Researcher: The target is a bacterial Panacea domain-containing protein, and the binder is a nanobody, numbered sequentially rather than by an antibody scheme.

Target: MCSLKEVMSYFCLNYPYPSELSNARLTKLVYLADWFNCLVYDMQITDINWVFNHYGPYVDDIIYATKKEVIFEVVSAKNHYGDNKIIISCNKNYKPTSL

Starting design: DVQLVESGGGLVQPGGSLRLSCAASGDTFKIDPAGWYRQAPGKQRELVATISDGGSTDYADSVKGRFTISRDNAKNTVYLQMNSLRPEDTAVYYCNAKQPKGYSLTSSYWGQGTLVTVSS

Folding the sequences together gives this model.
């Protein structure tokens, strides 16, 4: 079984462009992981009850998880167009248990 | 103005044990979630153990089975029980905790560290 913490840490540690791993992008990556797992194994990896808005998956679960664990860092940054975004990163020495 | 204060470090022989404590200087700061990090001379700081706000724990591979993180909510104190200590565990150990700062952000707090030396 894989927890949301483990899935998030996996993406934080392996995403090739850390400065581009916004809350929105990480949320979409976790959604896609759950979706792909449903296609293959008929079950989600996470317990998230996915909700969607005009721009795609929209849930607070990702941000809330960062508040529960010291391993995640959350910073405010600017995207390519100068808009504010929330960047999520993980301590580089954390090793996800399930992966 | 919150300060985390570590204690319990010292000199110990290999195979020995130490118990580290982390307490907050104020009574309004809850140490939850929390973690222990360490930094050996000339090395980068590394994660040792974490305890989530739900009580779940995680450990670095190098300390699994030897170290135990725990929290006493009544005393607002986080502990790191270190058993079967090895010379490579020698480091300054830091306590880390978070508090919410608005909807999306948190403030991260660090102690000044406590030195653990494992030497024969």
């Amino acid at each position: 079984m894989c927890s949301l913490k483990e899935v998030m840490s996996y993406f934080c540690l392996n995403y090739p462009y850390p400065s581009e791993l916004s809350n929105a992008r990480l949320t979409k990556l976790v959604y896609l992981a759950d979706w792909f797992n449903c296609l293959v194994y008929d079950m989600q990896i996470t317990d998230i009850n996915w909700v969607f808005n005009h721009y795609g998956p929209y849930v607070d679960d990702i941000i809330y998880a960062t508040k529960k664990e010291v391993i995640f860092e959350v910073v405010s940054a600017k995207n390519h167009y100068g808009d504010n975004k929330i960047i999520i990163s993980c301590n580089k020495n954390y090793k996800p248990t399930s992966l | 103005d919150v300060q985390l204060v570590e204690s319990g470090g010292g000199l110990v022989q290999p195979g020995g044990s130490l118990r580290l404590s982390c307490a907050a200087s104020g009574d309004t700061f809850k140490i939850d979630p929390a973690g222990w990090y360490r930094q050996a001379p000339g090395k980068q700081r590394e994660l040792v153990a974490t305890i989530s706000d739900g009580g779940s724990t995680d450990y670095a591979d190098s300390v699994k089975g030897r170290f135990t993180i725990s929290r006493d909510n009544a005393k607002n104190t986080v502990y790191l029980q270190m058993n079967s200590l090895r010379p490579e565990d020698t480091a300054v150990y830091y306590c880390n905790a978070k508090q919410p700062k608005g909807y999306s952000l948190t403030s991260s707090y660090w102690g000044q560290g406590t030195l653990v030396t494992v030497s024969s």

How does the nanobody sit?

Modeller: Every structure and binding effect here comes from computation, not experiment. Binder P33, T50, D53 and K98 gather around target K68, E69 and V70, where a helix ends in a loop. In CDR3, Y103 hydrogen-bonds to target D60 and K67, while L105 touches target I86. Framework residues meet the target's N93 and Y94, and binder D58 lies by target K5, E6 and Y94.

Researcher: We'll call the best design so far the template. Could the replacement S107Y, in CDR3, strengthen binding?

Modeller: No, predicted binding stays level. Neither side chain keeps a steady hold on the target. Contacts appear elsewhere, including binder S108 with target E73, but bring no net benefit. The template is unchanged.

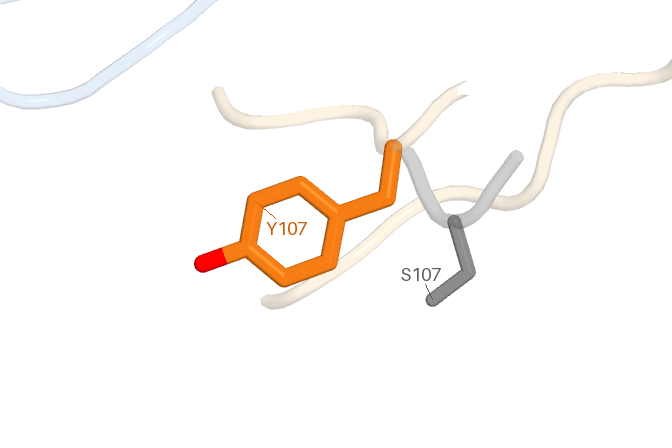
S107Y, with no target residue near enough to draw; close-ups show the old side chain in gray, the new in orange and target residues in blue. These views use one predicted model apiece and draw its polar contacts as dashes; only those that persist from model to model count as bonds in the text.

Researcher: Does D58Y, in CDR2, bind more tightly or more loosely?

Modeller: More tightly, by prediction, so it becomes the template. The aspartate has a salt bridge to target K5 and a hydrogen bond to target Y94, but sits near the like charge of target E6. Tyrosine instead lies against Y94 and hydrogen-bonds to the target's K95 backbone. That pairing apparently outweighs the salt bridge.

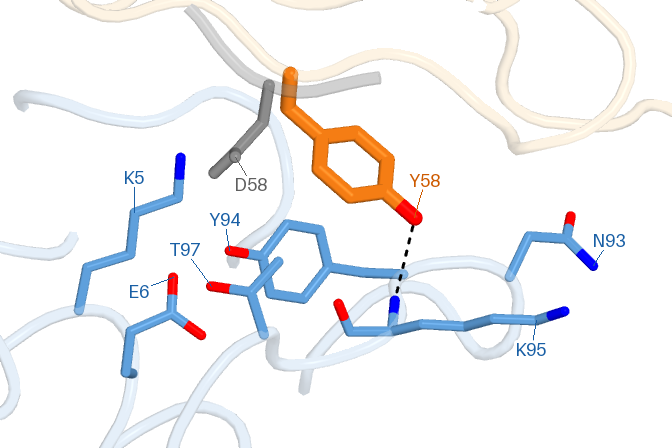
D58Y with target K5, E6, Y94 and K95.

Researcher: Would Y58I give me a better binder?

Modeller: No, a far worse one is predicted, with no reliable placement on the target. Isoleucine also removes the original charge, so that alone seems insufficient. It lacks the ring that meets target Y94 and the hydroxyl that can reach target K95. Y58 stays.

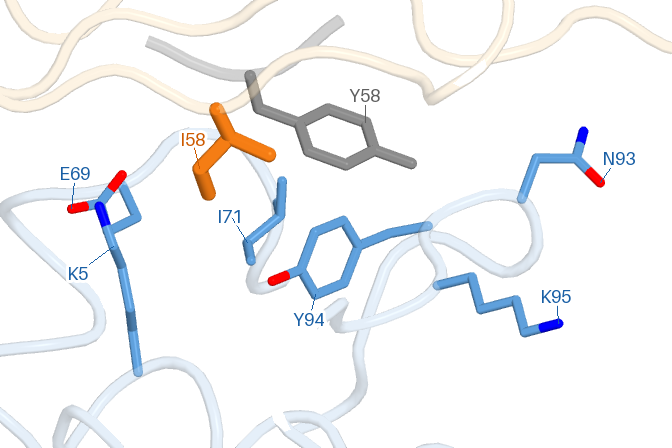
Y58I with target N93, Y94 and K95.

Researcher: Can S52Y, also in CDR2, out-bind the template?

Modeller: No, it is expected to fall far short, and the complex becomes uncertain. The serine only grazes target K68 and E69, so there may be no room for a ring. We keep S52.

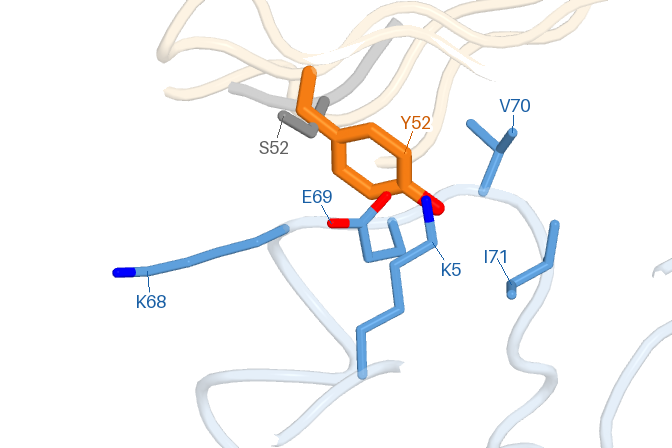
S52Y laid onto the earlier pose, with target K68, E69 and V70.

Researcher: Could Y103V, in CDR3, improve binding?

Modeller: No, computed binding is about the same. In the current template, Y103 merely brushes target K67, so there is little to lose. Valine makes no lasting contact, though binder T106 settles against target V74 and V75. The tyrosine remains.

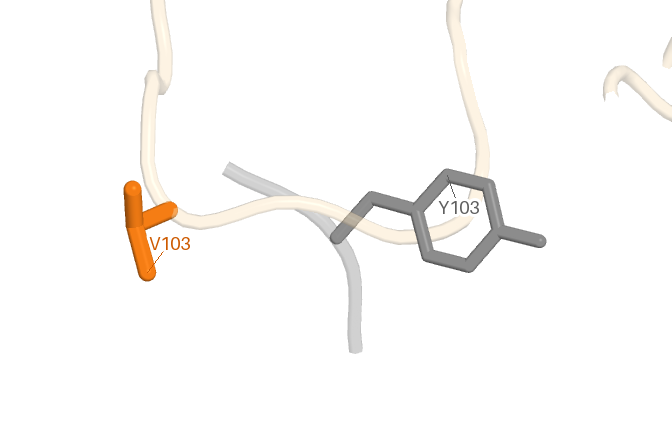
Y103V, with the old binder laid onto the new pose and no target residue near enough to draw.

Researcher: What about P33D, A34W and G35L in CDR1, together with Y58V: tighter or looser?

Modeller: Much looser, as modelled, without a convincing pose. P33 normally rests against target K67 through V70, and binder A34 and G35 skim V70. This step brings charge and bulk to that spot while removing the ring at 58. No single replacement can be blamed, and none is kept.

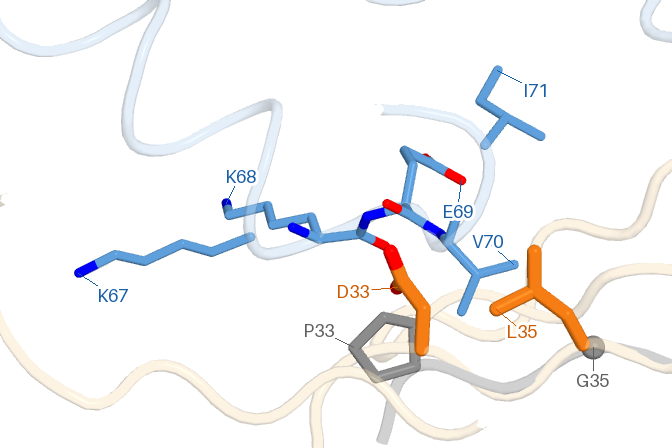
P33D and G35L laid onto the earlier pose, with target K67, K68, E69 and V70.

Researcher: Would P33K alone make a better binder?

Modeller: No, the prediction is far worse, again with no dependable pose. Compact, rigid proline fits against target K67 through V70. A long, charged side chain plausibly spoils that fit or the shape of CDR1. P33 stays.

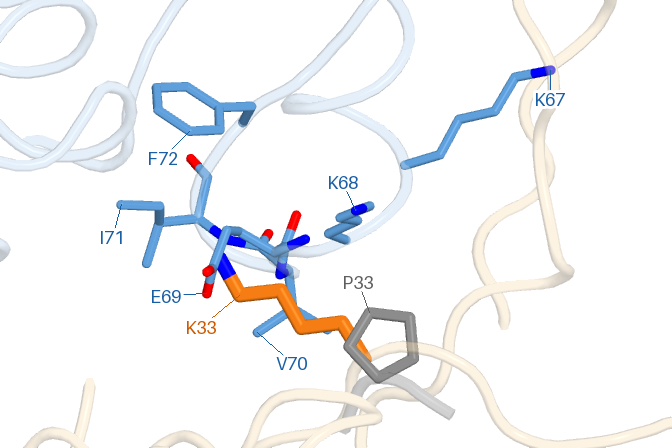
P33K laid onto the earlier pose, with target K67, K68, E69 and V70.

Researcher: Can P100S with S104W, both in CDR3, beat the template?

Modeller: Yes, the pair is predicted to, and we carry both forward. Neither old residue holds the target steadily. Now S100 hydrogen-bonds to target K67, and W104 covers target N23, I63 and I86, a largely nonpolar patch suited to a broad ring. Binder G102 also bonds to K67 through its backbone, and Y103 leans on target D60 and I63. The loop seems better seated, though the credit can't be divided.

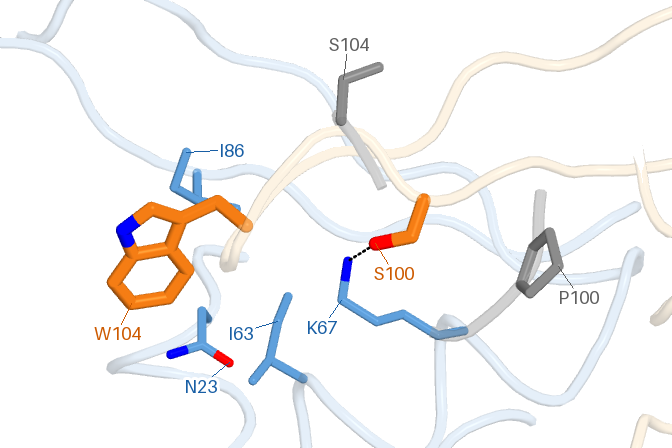
S104W and P100S, with the old binder laid onto the new pose, beside target N23, I63, K67 and I86.

Researcher: Could L105F, next along the loop, boost binding?

Modeller: Yes, it likely does, and becomes the template. Phenylalanine keeps leucine's backbone hydrogen bond to target K67 and its contact with target V74 and V75, then extends to target S76 and I86. The larger ring probably covers this strand surface more fully. Binder K98 also shifts its hydrogen bonds along the target backbone.

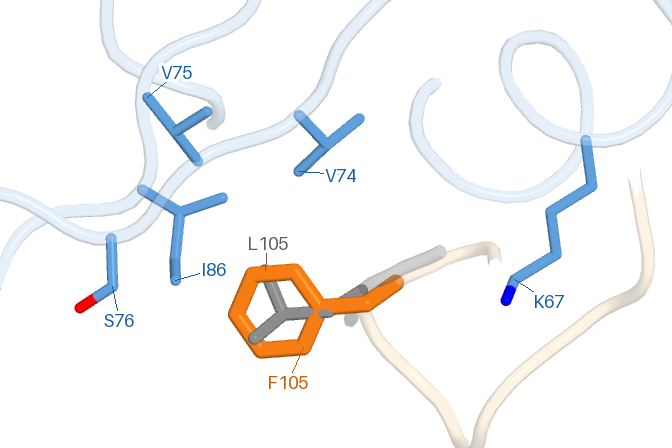
L105F with target K67, V74, V75, S76 and I86.

Researcher: Is G54D, in CDR2, tighter or looser?

Modeller: Neither; it is expected to bind about as well. Position 54 has no stable partner before or after. Nearby, binder S52 gains a hydrogen bond to target E69 without clear benefit. We keep glycine.

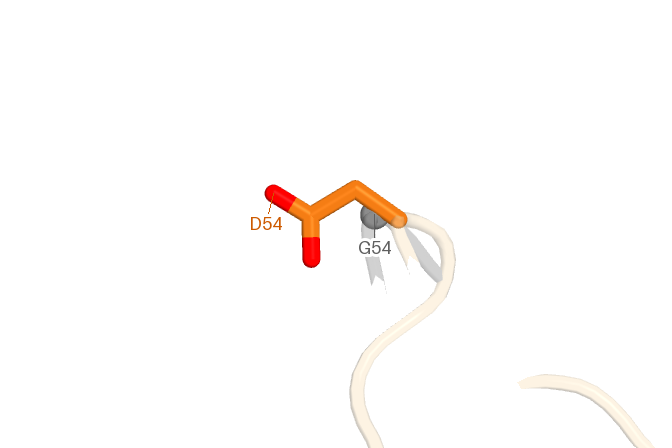
G54D, with no target residue near enough to draw.

Researcher: Would K30S, in CDR1, be an improvement?

Modeller: No, an equivalent binder is predicted. Neither lysine nor serine engages the target consistently, and binder P33 losing touch with target K67 appears to cost little. The template stands.

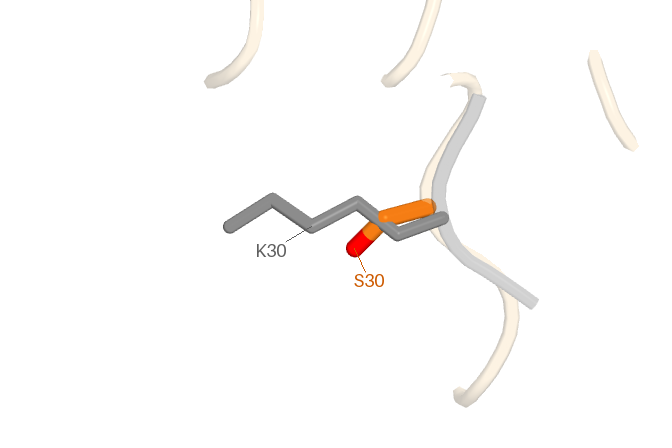
K30S, with no target residue near enough to draw.

Researcher: Can Y103D out-bind the template?

Modeller: No, it falls short in the prediction and is dropped. By now Y103 hydrogen-bonds to target D60, lies along D60, I63 and Y64 on that helix, and bonds to target K67 through its backbone. Aspartate only grazes K67, and binder S100 loses its bond there too. Unlike when valine tied, the tyrosine has substantial contacts to lose.

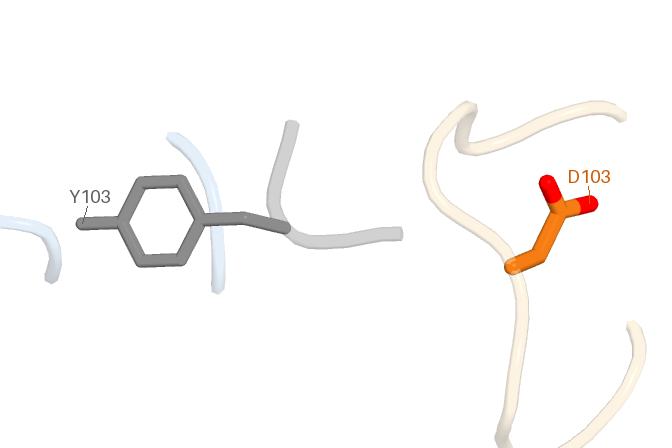
Y103D, with the old binder laid onto the new pose and no target residue near enough to draw.

Researcher: Could D32N, D53S, N96R and Q99K together, spanning all three CDRs, strengthen binding?

Modeller: Yes, predicted binding improves, and all four enter the template. N96 scarcely reaches target V70, whereas arginine lies against it, hydrogen-bonds to its backbone and forms a salt bridge with target E73. S53 preserves the aspartate's contact and backbone pairing with target K68. Binder positions 32 and 99 have no steady partner either way. R96 is the most visible explanation, but this step doesn't isolate it.

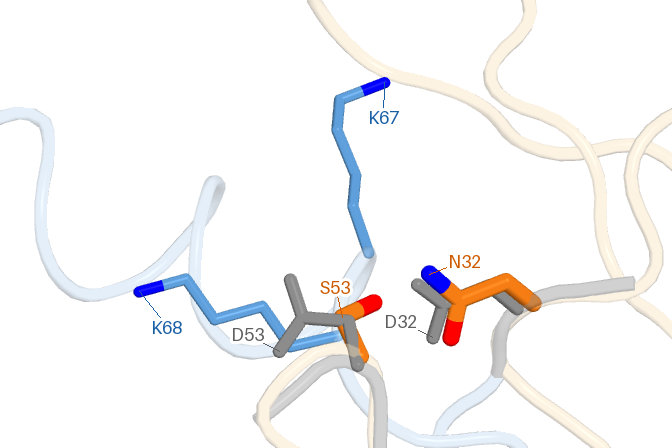
D53S and D32N with target K67 and K68.

Researcher: Does F105I bind more tightly or more loosely?

Modeller: Far more loosely, by computation, so F105 stays. Isoleucine gives up the contact with target V74, V75, S76 and I86, and the backbone bond to target K67. Binder S100 also lets go of K67. Since leucine holds some of these contacts, shape probably matters: isoleucine branches close to the backbone and may seat poorly.

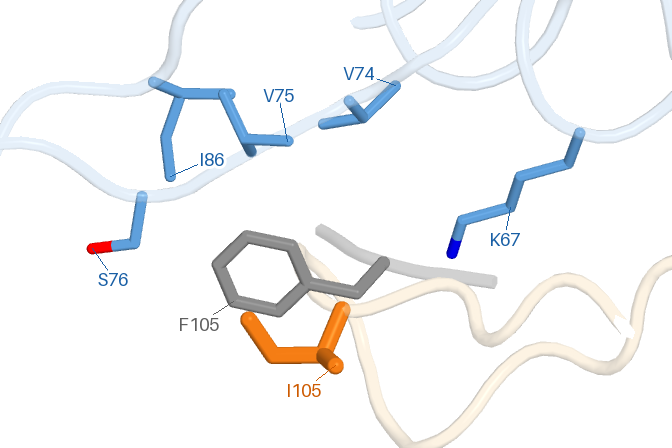
F105I with target K67, V74, V75, S76 and I86.

Researcher: Would Y103N give me a better binder?

Modeller: No, a much worse one is expected, and we keep tyrosine. Asparagine loses target D60 and I63 and hardly meets target K67, while binder S100 and G102 lose their bonds to that lysine. With both aspartate and neutral asparagine faring badly, the missing ring is a likelier cause than charge.

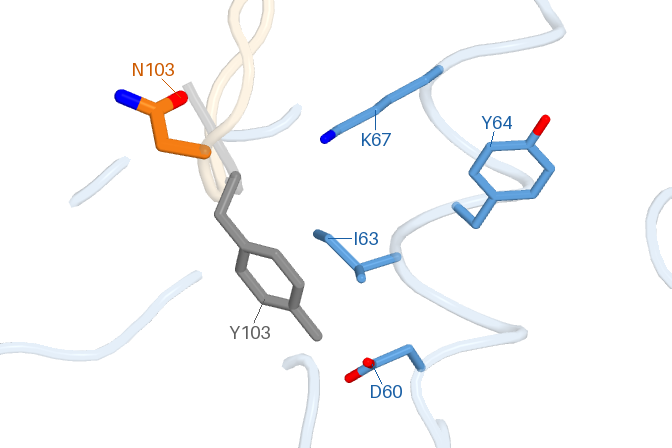
Y103N with target D60, I63, Y64 and K67.

Researcher: Can A34M in CDR1, with K101W, Y103F and W104D in CDR3, beat the template?

Modeller: No, the set is predicted to fall short. Like the residues they replace, M34 only skims target V70 and W101 target K67. F103 lacks a hydroxyl for target D60 and just brushes target Y64. D104 gains a backbone bond to K67 but abandons target N23, I63 and I86, and binder S100 and G102 release K67. The aromatic losses are plausible causes, though their shares are unknown. The template is unchanged.

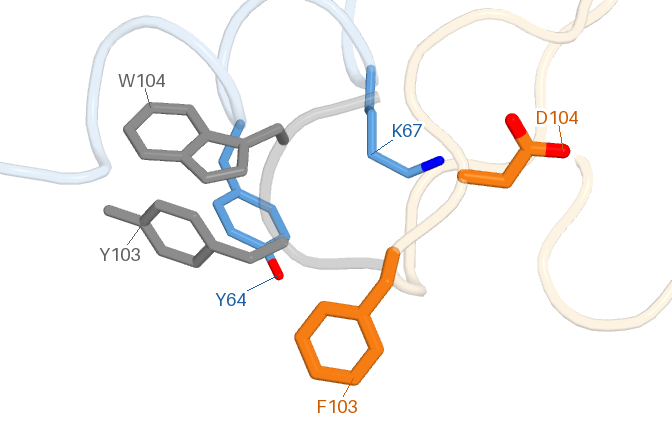
W104D and Y103F, with the old binder laid onto the new pose, beside target Y64 and K67.

Researcher: Which design is best overall?

Modeller: The one carrying D32N, D53S, D58Y, N96R, Q99K, P100S, S104W and L105F. Its predicted binding is far better than the starting design's, with moderate confidence in the modelled interface.

Final design: DVQLVESGGGLVQPGGSLRLSCAASGDTFKINPAGWYRQAPGKQRELVATISSGGSTYYADSVKGRFTISRDNAKNTVYLQMNSLRPEDTAVYYCRAKKSKGYWFTSSYWGQGTLVTVSS

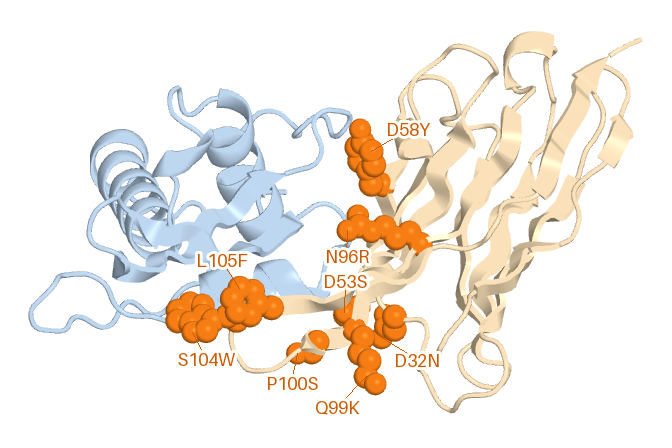
The final complex, with the target pale blue, the binder pale orange and side chains that differ from the start as orange spheres.

Researcher: What does this target want from a binder?

Modeller: The predictions favor an aromatic run in CDR3: Y103 against target D60 and I63, W104 over target N23, I63 and I86, and F105 on target V74 through S76 and I86. Around it, binder S100 and the loop backbone hydrogen-bond to target K67. The favored design's long, basic R96 and K98 reach the target backbone around V70, with R96 also pairing with target E73. Compact P33 and small S52 suit the target's K68 to V70 turn, and tyrosine at 58 suits target Y94 and K95.

The predictions argue against lysine at binder position 33, a bulky ring at 52, isoleucine at 58 or 105, and short polar residues at 103 once that loop is seated. The replacements at 30, 54 and 107, which have no steady target contact, make little predicted difference.